The binder covers a largely nonpolar face of a peptidase S24/S26A/S26B/S26C domain-containing protein from a Chitinophagaceae bacterium. This surface comprises the target's C-terminal strand and the side chains of neighboring strands.

Target sequence: MLINLAFKMPAMNQISEIAHTVNRELATGNSSTRLLKMNGSSMVADGIKDGDILIVEENFKEVNGKIILARLEGMLLVRRMELQGRRMRLLSGGNYFAPLEVDPYADFKILGIVQFVMHPL

Starting binder, a 63-residue minibinder: MPKHFKFSKKALAKLFSSPPKAQEKSAAKFLKEFGDDDDDDDEDDIKKALKALKKVYKFLKNQ

Binder residues 3 to 7 form a strand, hydrogen-bonded through its backbone to target Q115, V117, H119 and L121. The binder's third helix lies alongside, over target L35, I53, I55 and M118. All structures and binding outcomes here are computed, and none is measured. Each candidate carries substitutions in the binder and is compared with the parent sequence, the best design up to that point.

## Candidate 1: K3 and K55

K3->F replaces a strand residue lying against target F116, and K55->H replaces a helix residue hydrogen-bonded to target S31 and T33. Predicted binding is reduced. No reliable complex emerges, so neither substitution can be singled out.

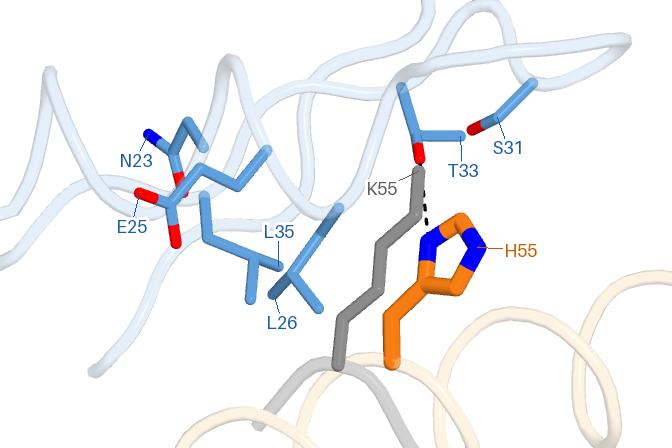
K55->H near target S31, T33 and L35, with the old side chain gray, the new one orange and target residues blue. Throughout, dashed lines are the polar contacts of just the one model drawn; a bond that most other predictions lack is treated as absent in the text.

## Candidate 2: F7 and F59

F7->P removes a ring resting on target I53, M118, H119 and P120, while F59->R removes one resting on target L35. The predicted effect is strongly negative, and the binder's placement is uncertain. Proline lacks the amide hydrogen used in strand pairing, and arginine brings charge to a nonpolar patch, so either could be responsible.

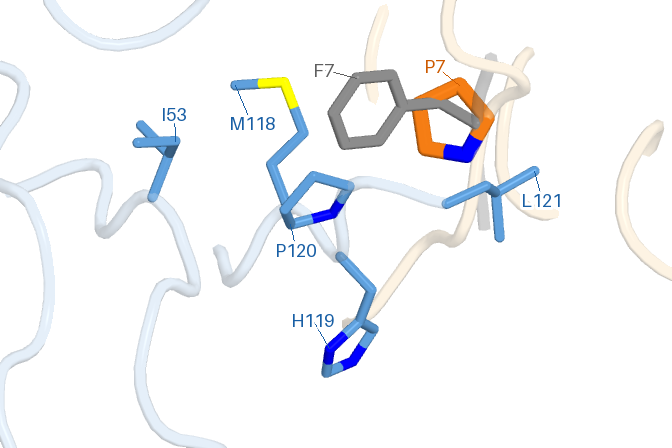
F7->P with target I53 and M118 to L121.

## Candidate 3: K55 and F59

K55->L gives up the hydrogen bonds to target S31 and T33, and F59->Y adds a hydroxyl to the ring on target L35. Predicted binding is improved, and both enter the parent sequence. The leucine meets target L35 and the tyrosine spans L35 and I53, although binder V56 loses target L35 and I55. Nonpolar cover of this patch probably outweighs the exposed hydrogen bonds, but the two contributions are not separated.

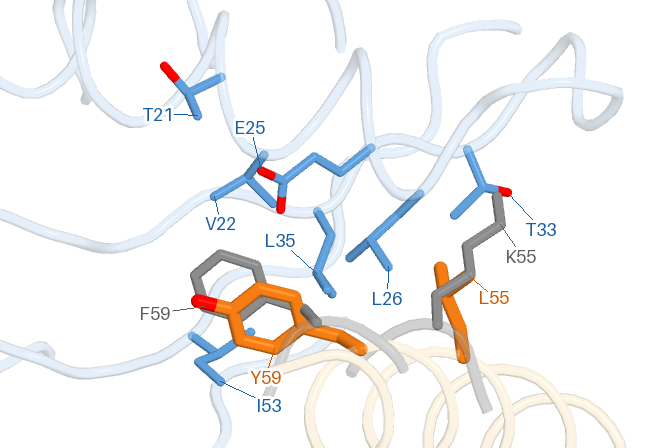
K55->L and F59->Y with target T33, L35 and I53.

## Candidate 4: M1 and K58

M1->S and K58->E alter peripheral residues that only graze target R80 and L26, respectively. The pair is computed to be favorable and is carried forward. The serine makes no lasting contact and the glutamate still just brushes L26, so the contacts leave the gain unexplained.

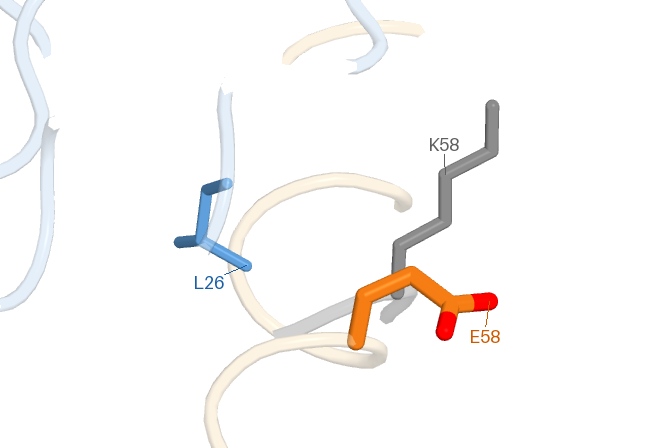
K58->E beside target L26.

## Candidate 5: H4 and L55

H4->E replaces a ring that touches target G47 and V117 and hydrogen-bonds to H119. L55->I reshapes a side chain now in light contact with target L26, T33 and L35. This candidate scores below the parent sequence in prediction. The glutamate retains H119 but loses G47 and V117, while the isoleucine settles on T33 and L35. Lost ring packing, or a negative charge near target D46, may contribute.

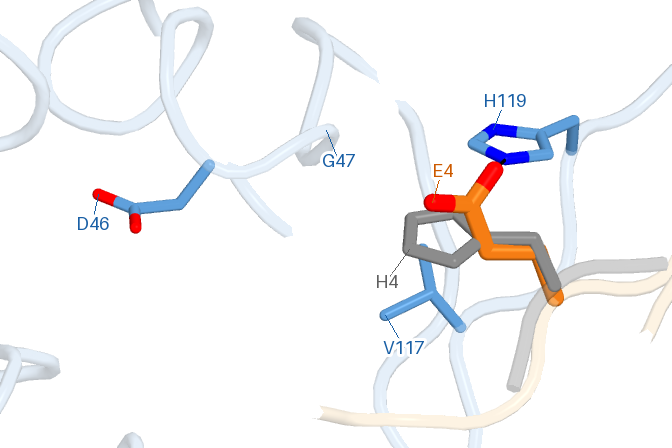
H4->E with target D46, G47, V117 and H119.

## Candidate 6: K3 and Y59

K3->F changes the residue beside target F116, and Y59->N removes a ring that now contacts target I18, L35 and I53. The combination is expected to hurt greatly. The binder shifts, with F3 preserving the lysine's contacts and N59 reaching only I18. Uncovering L35 and I53 is the likelier cause.

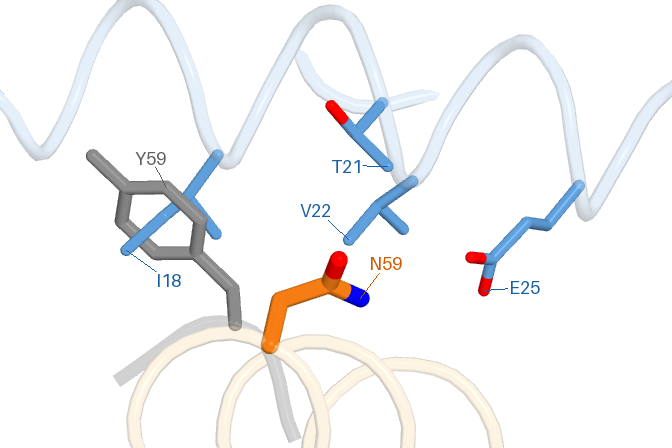
Y59->N near target I18, T21, V22 and E25, with the old binder laid onto the new pose.

## Candidate 7: L55

L55->K restores the original lysine where leucine lightly touches target L26, T33 and L35. The predicted effect is negative. Lysine regains its hydrogen bonds to S31 and T33 and lies against L26 and L35, so leucine is preferred despite doing less at the interface. Its helix-forming tendency, or the cost of partly burying lysine's charge, may explain this.

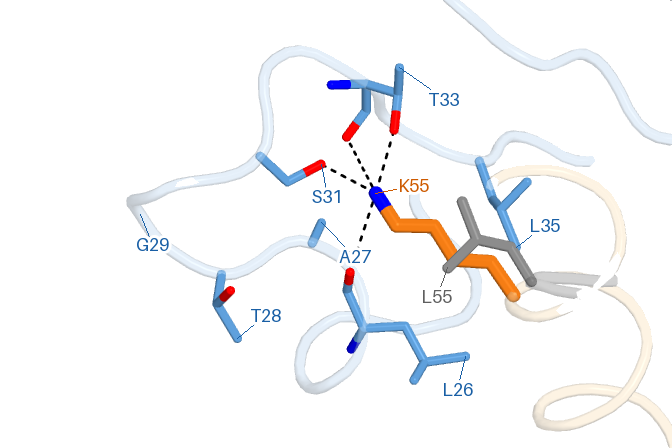
L55->K with target L26, S31, T33 and L35.

## Candidate 8: Y59

Y59->R alone replaces the ring on target I18, L35 and I53. Predicted binding is sharply reduced. Arginine contacts I18 and T21 and forms a salt bridge with target E25, but leaves L35 and I53. Binder A52 and V56 also lose target F116 and I53, respectively. An ion pair apparently cannot repay the nonpolar packing that seats the helix.

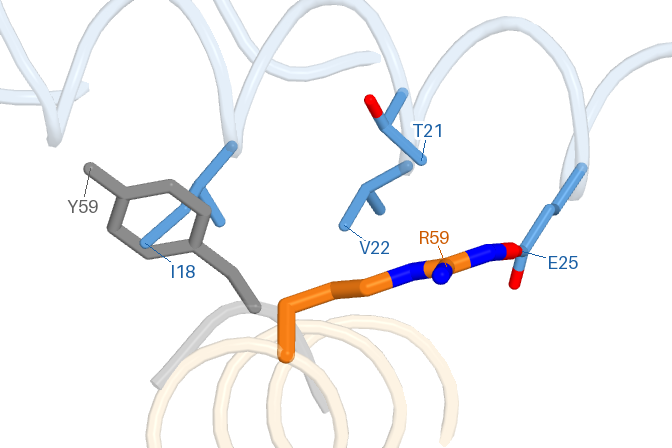
Y59->R near target I18, T21 and E25, with the old binder laid onto the new pose.

## Candidate 9: K3 and Y59

K3->M, beside target F116, accompanies Y59->R, which again removes the ring from target I18, L35 and I53. The result is computed to be very unfavorable, with no dependable binding geometry. The arginine is costly by itself, and methionine offers no evident rescue.

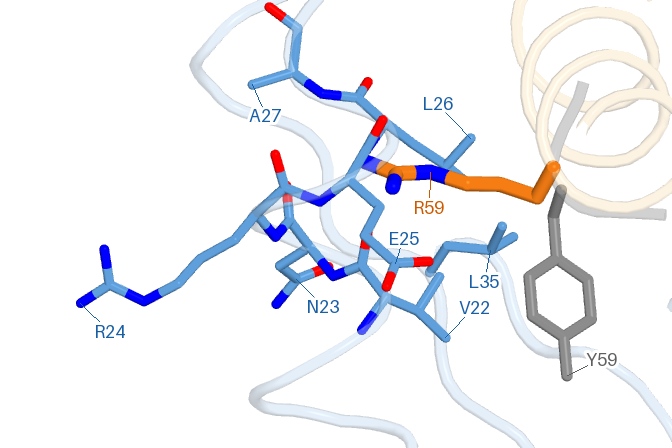
Y59->R near target E25, L26 and L35, with the variant laid onto the earlier design's pose.

## Candidate 10: F7 and Y59

F7->M replaces the ring on target M118, H119 and P120, and Y59->Q the ring on I18, L35 and I53. In prediction, the pair scores far below the parent sequence. Methionine keeps only the backbone hydrogen bonds to H119 and L121, and glutamine merely skims target V22. The loss fits the pattern of nonaromatic polar residues at position 59, though both sites lose packing.

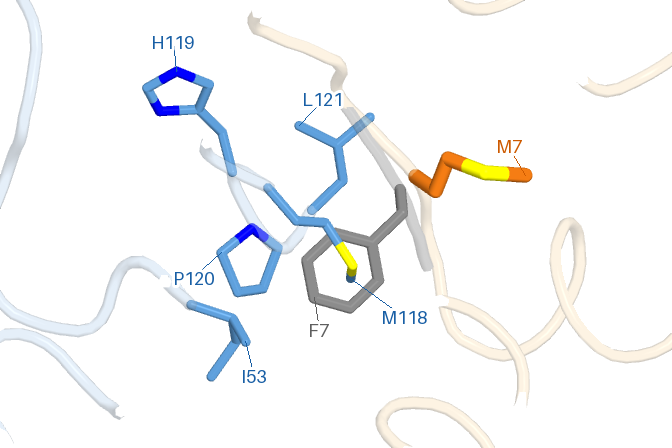
F7->M with target I53 and M118 to L121.

## Candidate 11: K6

K6->Y puts a ring where lysine leans on target L121. Predicted binding is essentially unchanged, and the parent sequence stays. Tyrosine adds contact with target H119, but this site may be too exposed for extra packing to matter.

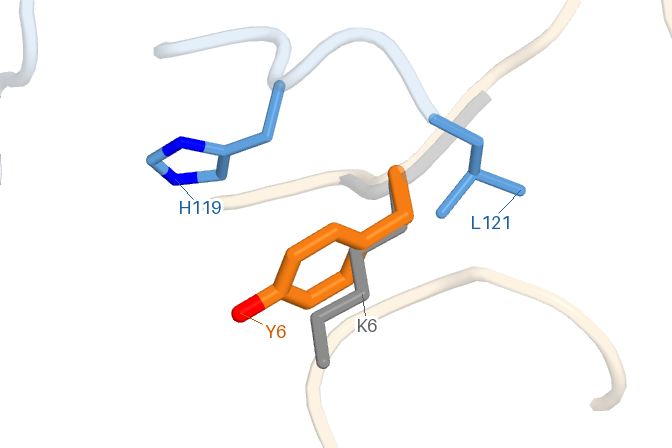
K6->Y with target H119 and L121.

## Candidate 12: F7

F7->M by itself replaces the residue that covers target M118 to P120 and pairs with H119 and L121. The predicted effect is about neutral, so phenylalanine stays. Methionine retains only M118, with small contact changes elsewhere. A flexible nonpolar chain evidently suffices here, which points to Y59->Q as the main liability in candidate 10.

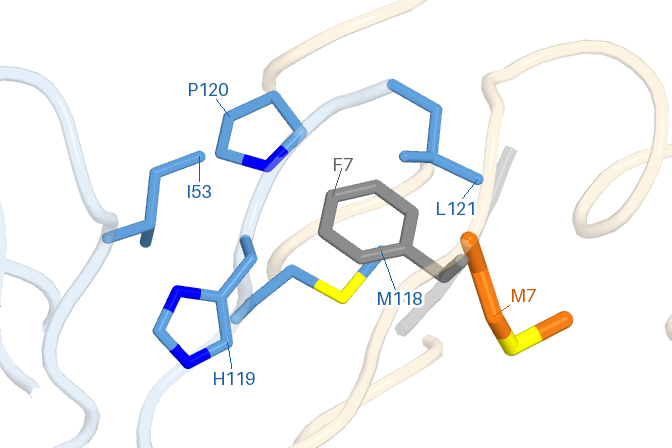
F7->M alone, with target M118, H119 and P120.

## Candidate 13: F5

F5->I changes a strand residue that rests on target F116 and M118 and pairs with V117 and H119. Predicted binding is greatly improved, and the parent sequence takes the isoleucine. All those contacts persist, while binder K51 gains a hydrogen bond to target T33 and binder A52 reaches M118. Beta-branched side chains suit strands, and the smaller one may also let the helix sit closer.

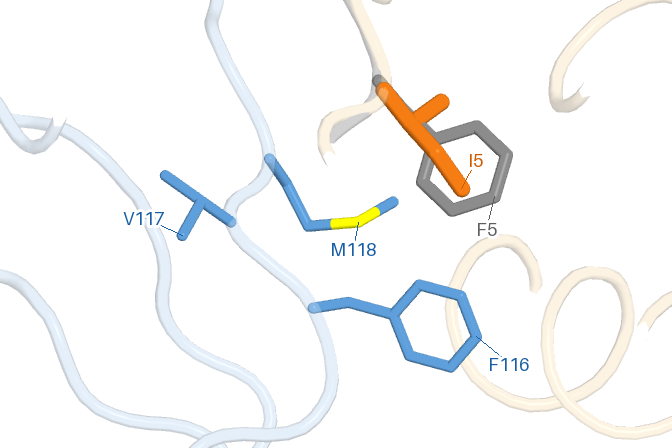
F5->I with target F116, V117 and M118.

## Candidate 14: L53

L53->V shortens a binder helix residue touching target M118. Predicted binding stays about level, and leucine is retained. Valine still reaches M118, although binder K51, A52 and Y59 lose target T33, M118 and I53, respectively. Those individual contacts therefore seem dispensable, and may not explain the preceding gain.

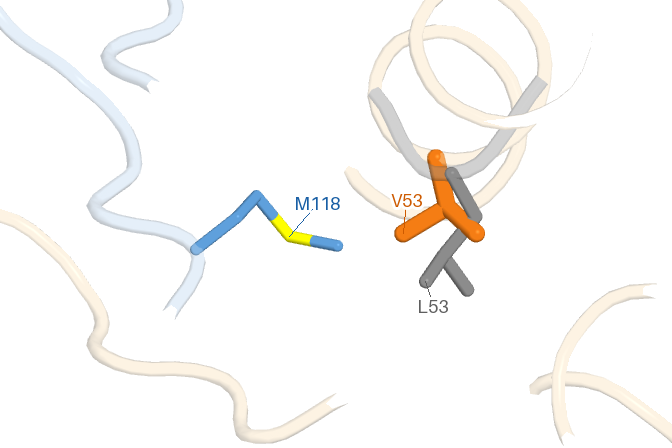
L53->V against target M118.

## Candidate 15: L31 and K48

L31->N alters a residue in the binder's second helix that grazes target F116, and K48->I alters one resting against that ring. Together they are expected to hurt. Isoleucine keeps F116 and asparagine has no stable target contact, while binder A49, K51 and A52 lose target F116, T33 and I55, respectively. Either substitution could unsettle the helices.

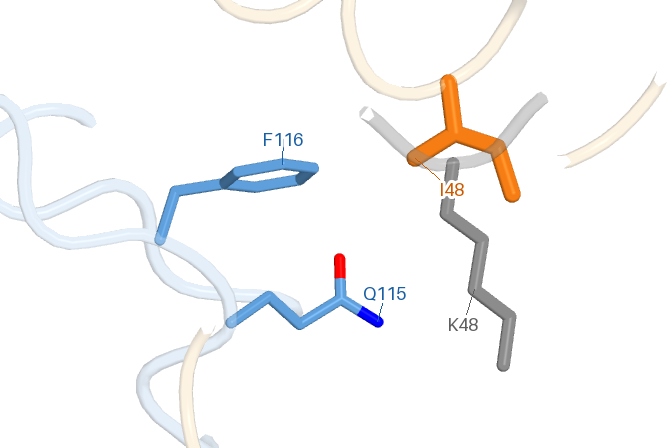
K48->I with target Q115 and F116.

## Candidate 16: F7 and L53

F7->Y adds a hydroxyl to the ring on target M118 to P120, and L53->N makes another binder contact with M118 polar. The outcome is computed to be unfavorable. Tyrosine preserves the ring's contacts, whereas asparagine hardly reaches M118. Since valine is tolerated, the polarity of N53 is a plausible cause, though the tyrosine is not tested alone.

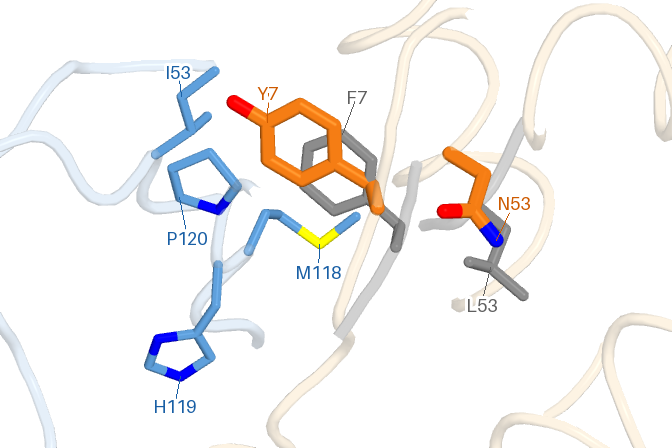
F7->Y and L53->N with target I53 and M118 to P120.

## Candidate 17: I5 and F7

I5->V trims the side chain on target F116 and M118, and F7->L replaces the ring on M118 to P120. The predicted effect is strongly negative. Strand pairing survives, but both side chains now pack only against M118, and binder K48 and A52 also leave target F116. Given methionine's tolerance at position 7, reduced cover of F116 is the more likely explanation, although unproven.

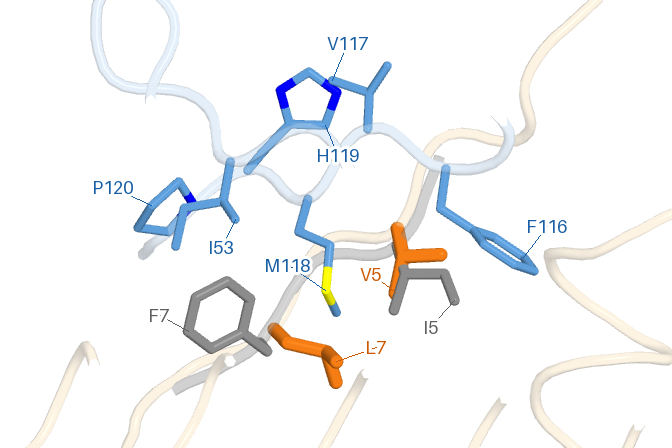
I5->V and F7->L with target F116 to P120.

## Candidate 18: H4 and F7

H4->Y enlarges the ring touching target G47, V117 and H119, while F7->N puts a polar group in place of the ring on M118 to P120. Predicted binding is much reduced, and no trustworthy pose results. Crowding at position 4 and lost nonpolar contact at position 7 are both possible.

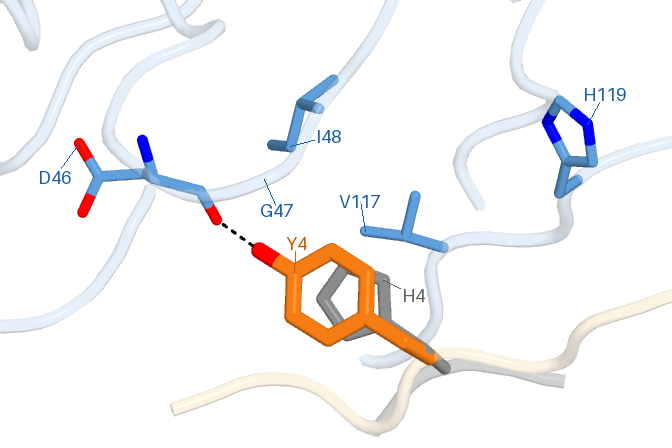
H4->Y with target D46, G47, V117 and H119.

## What the target favors

The best design is candidate 13, which carries M1->S, F5->I, K55->L, K58->E and F59->Y. It has a confidently modelled interface and scores far above the starting binder in prediction.

Final sequence: SPKHIKFSKKALAKLFSSPPKAQEKSAAKFLKEFGDDDDDDDEDDIKKALKALKLVYEYLKNQ

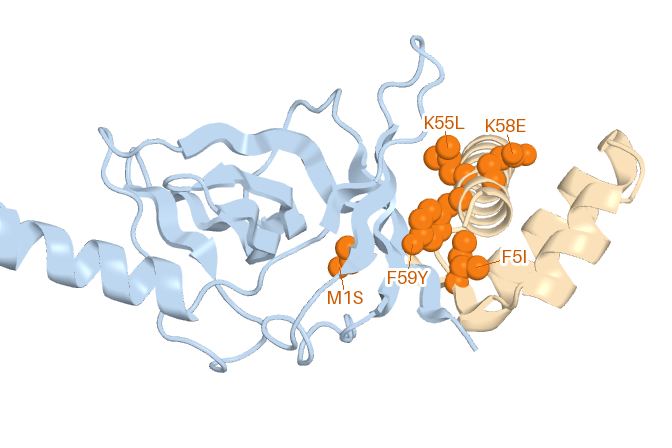
The whole final complex, with the target pale blue, the binder pale orange and side chains that differ from the start as orange spheres.

The predictions favor a binder strand paired with target Q115 to L121, backed by a helix covering the adjacent nonpolar patch. The clearest preferences are isoleucine at binder position 5, against target F116 and M118, and an aromatic ring at 59, over target L35 and I53. Leucine is preferred to lysine at 55. Position 7 accepts phenylalanine or methionine, 53 leucine or valine, and 6 lysine or tyrosine. Histidine is the safest choice at 4, although its replacements are tested only in pairs.

The predictions argue against arginine at 59 and, less directly, against asparagine or glutamine there, proline or asparagine at 7, asparagine at 53, and shrinking positions 5 and 7 together. On this surface, they favor well-fitted nonpolar side chains over added hydrogen bonds or salt bridges at the rim.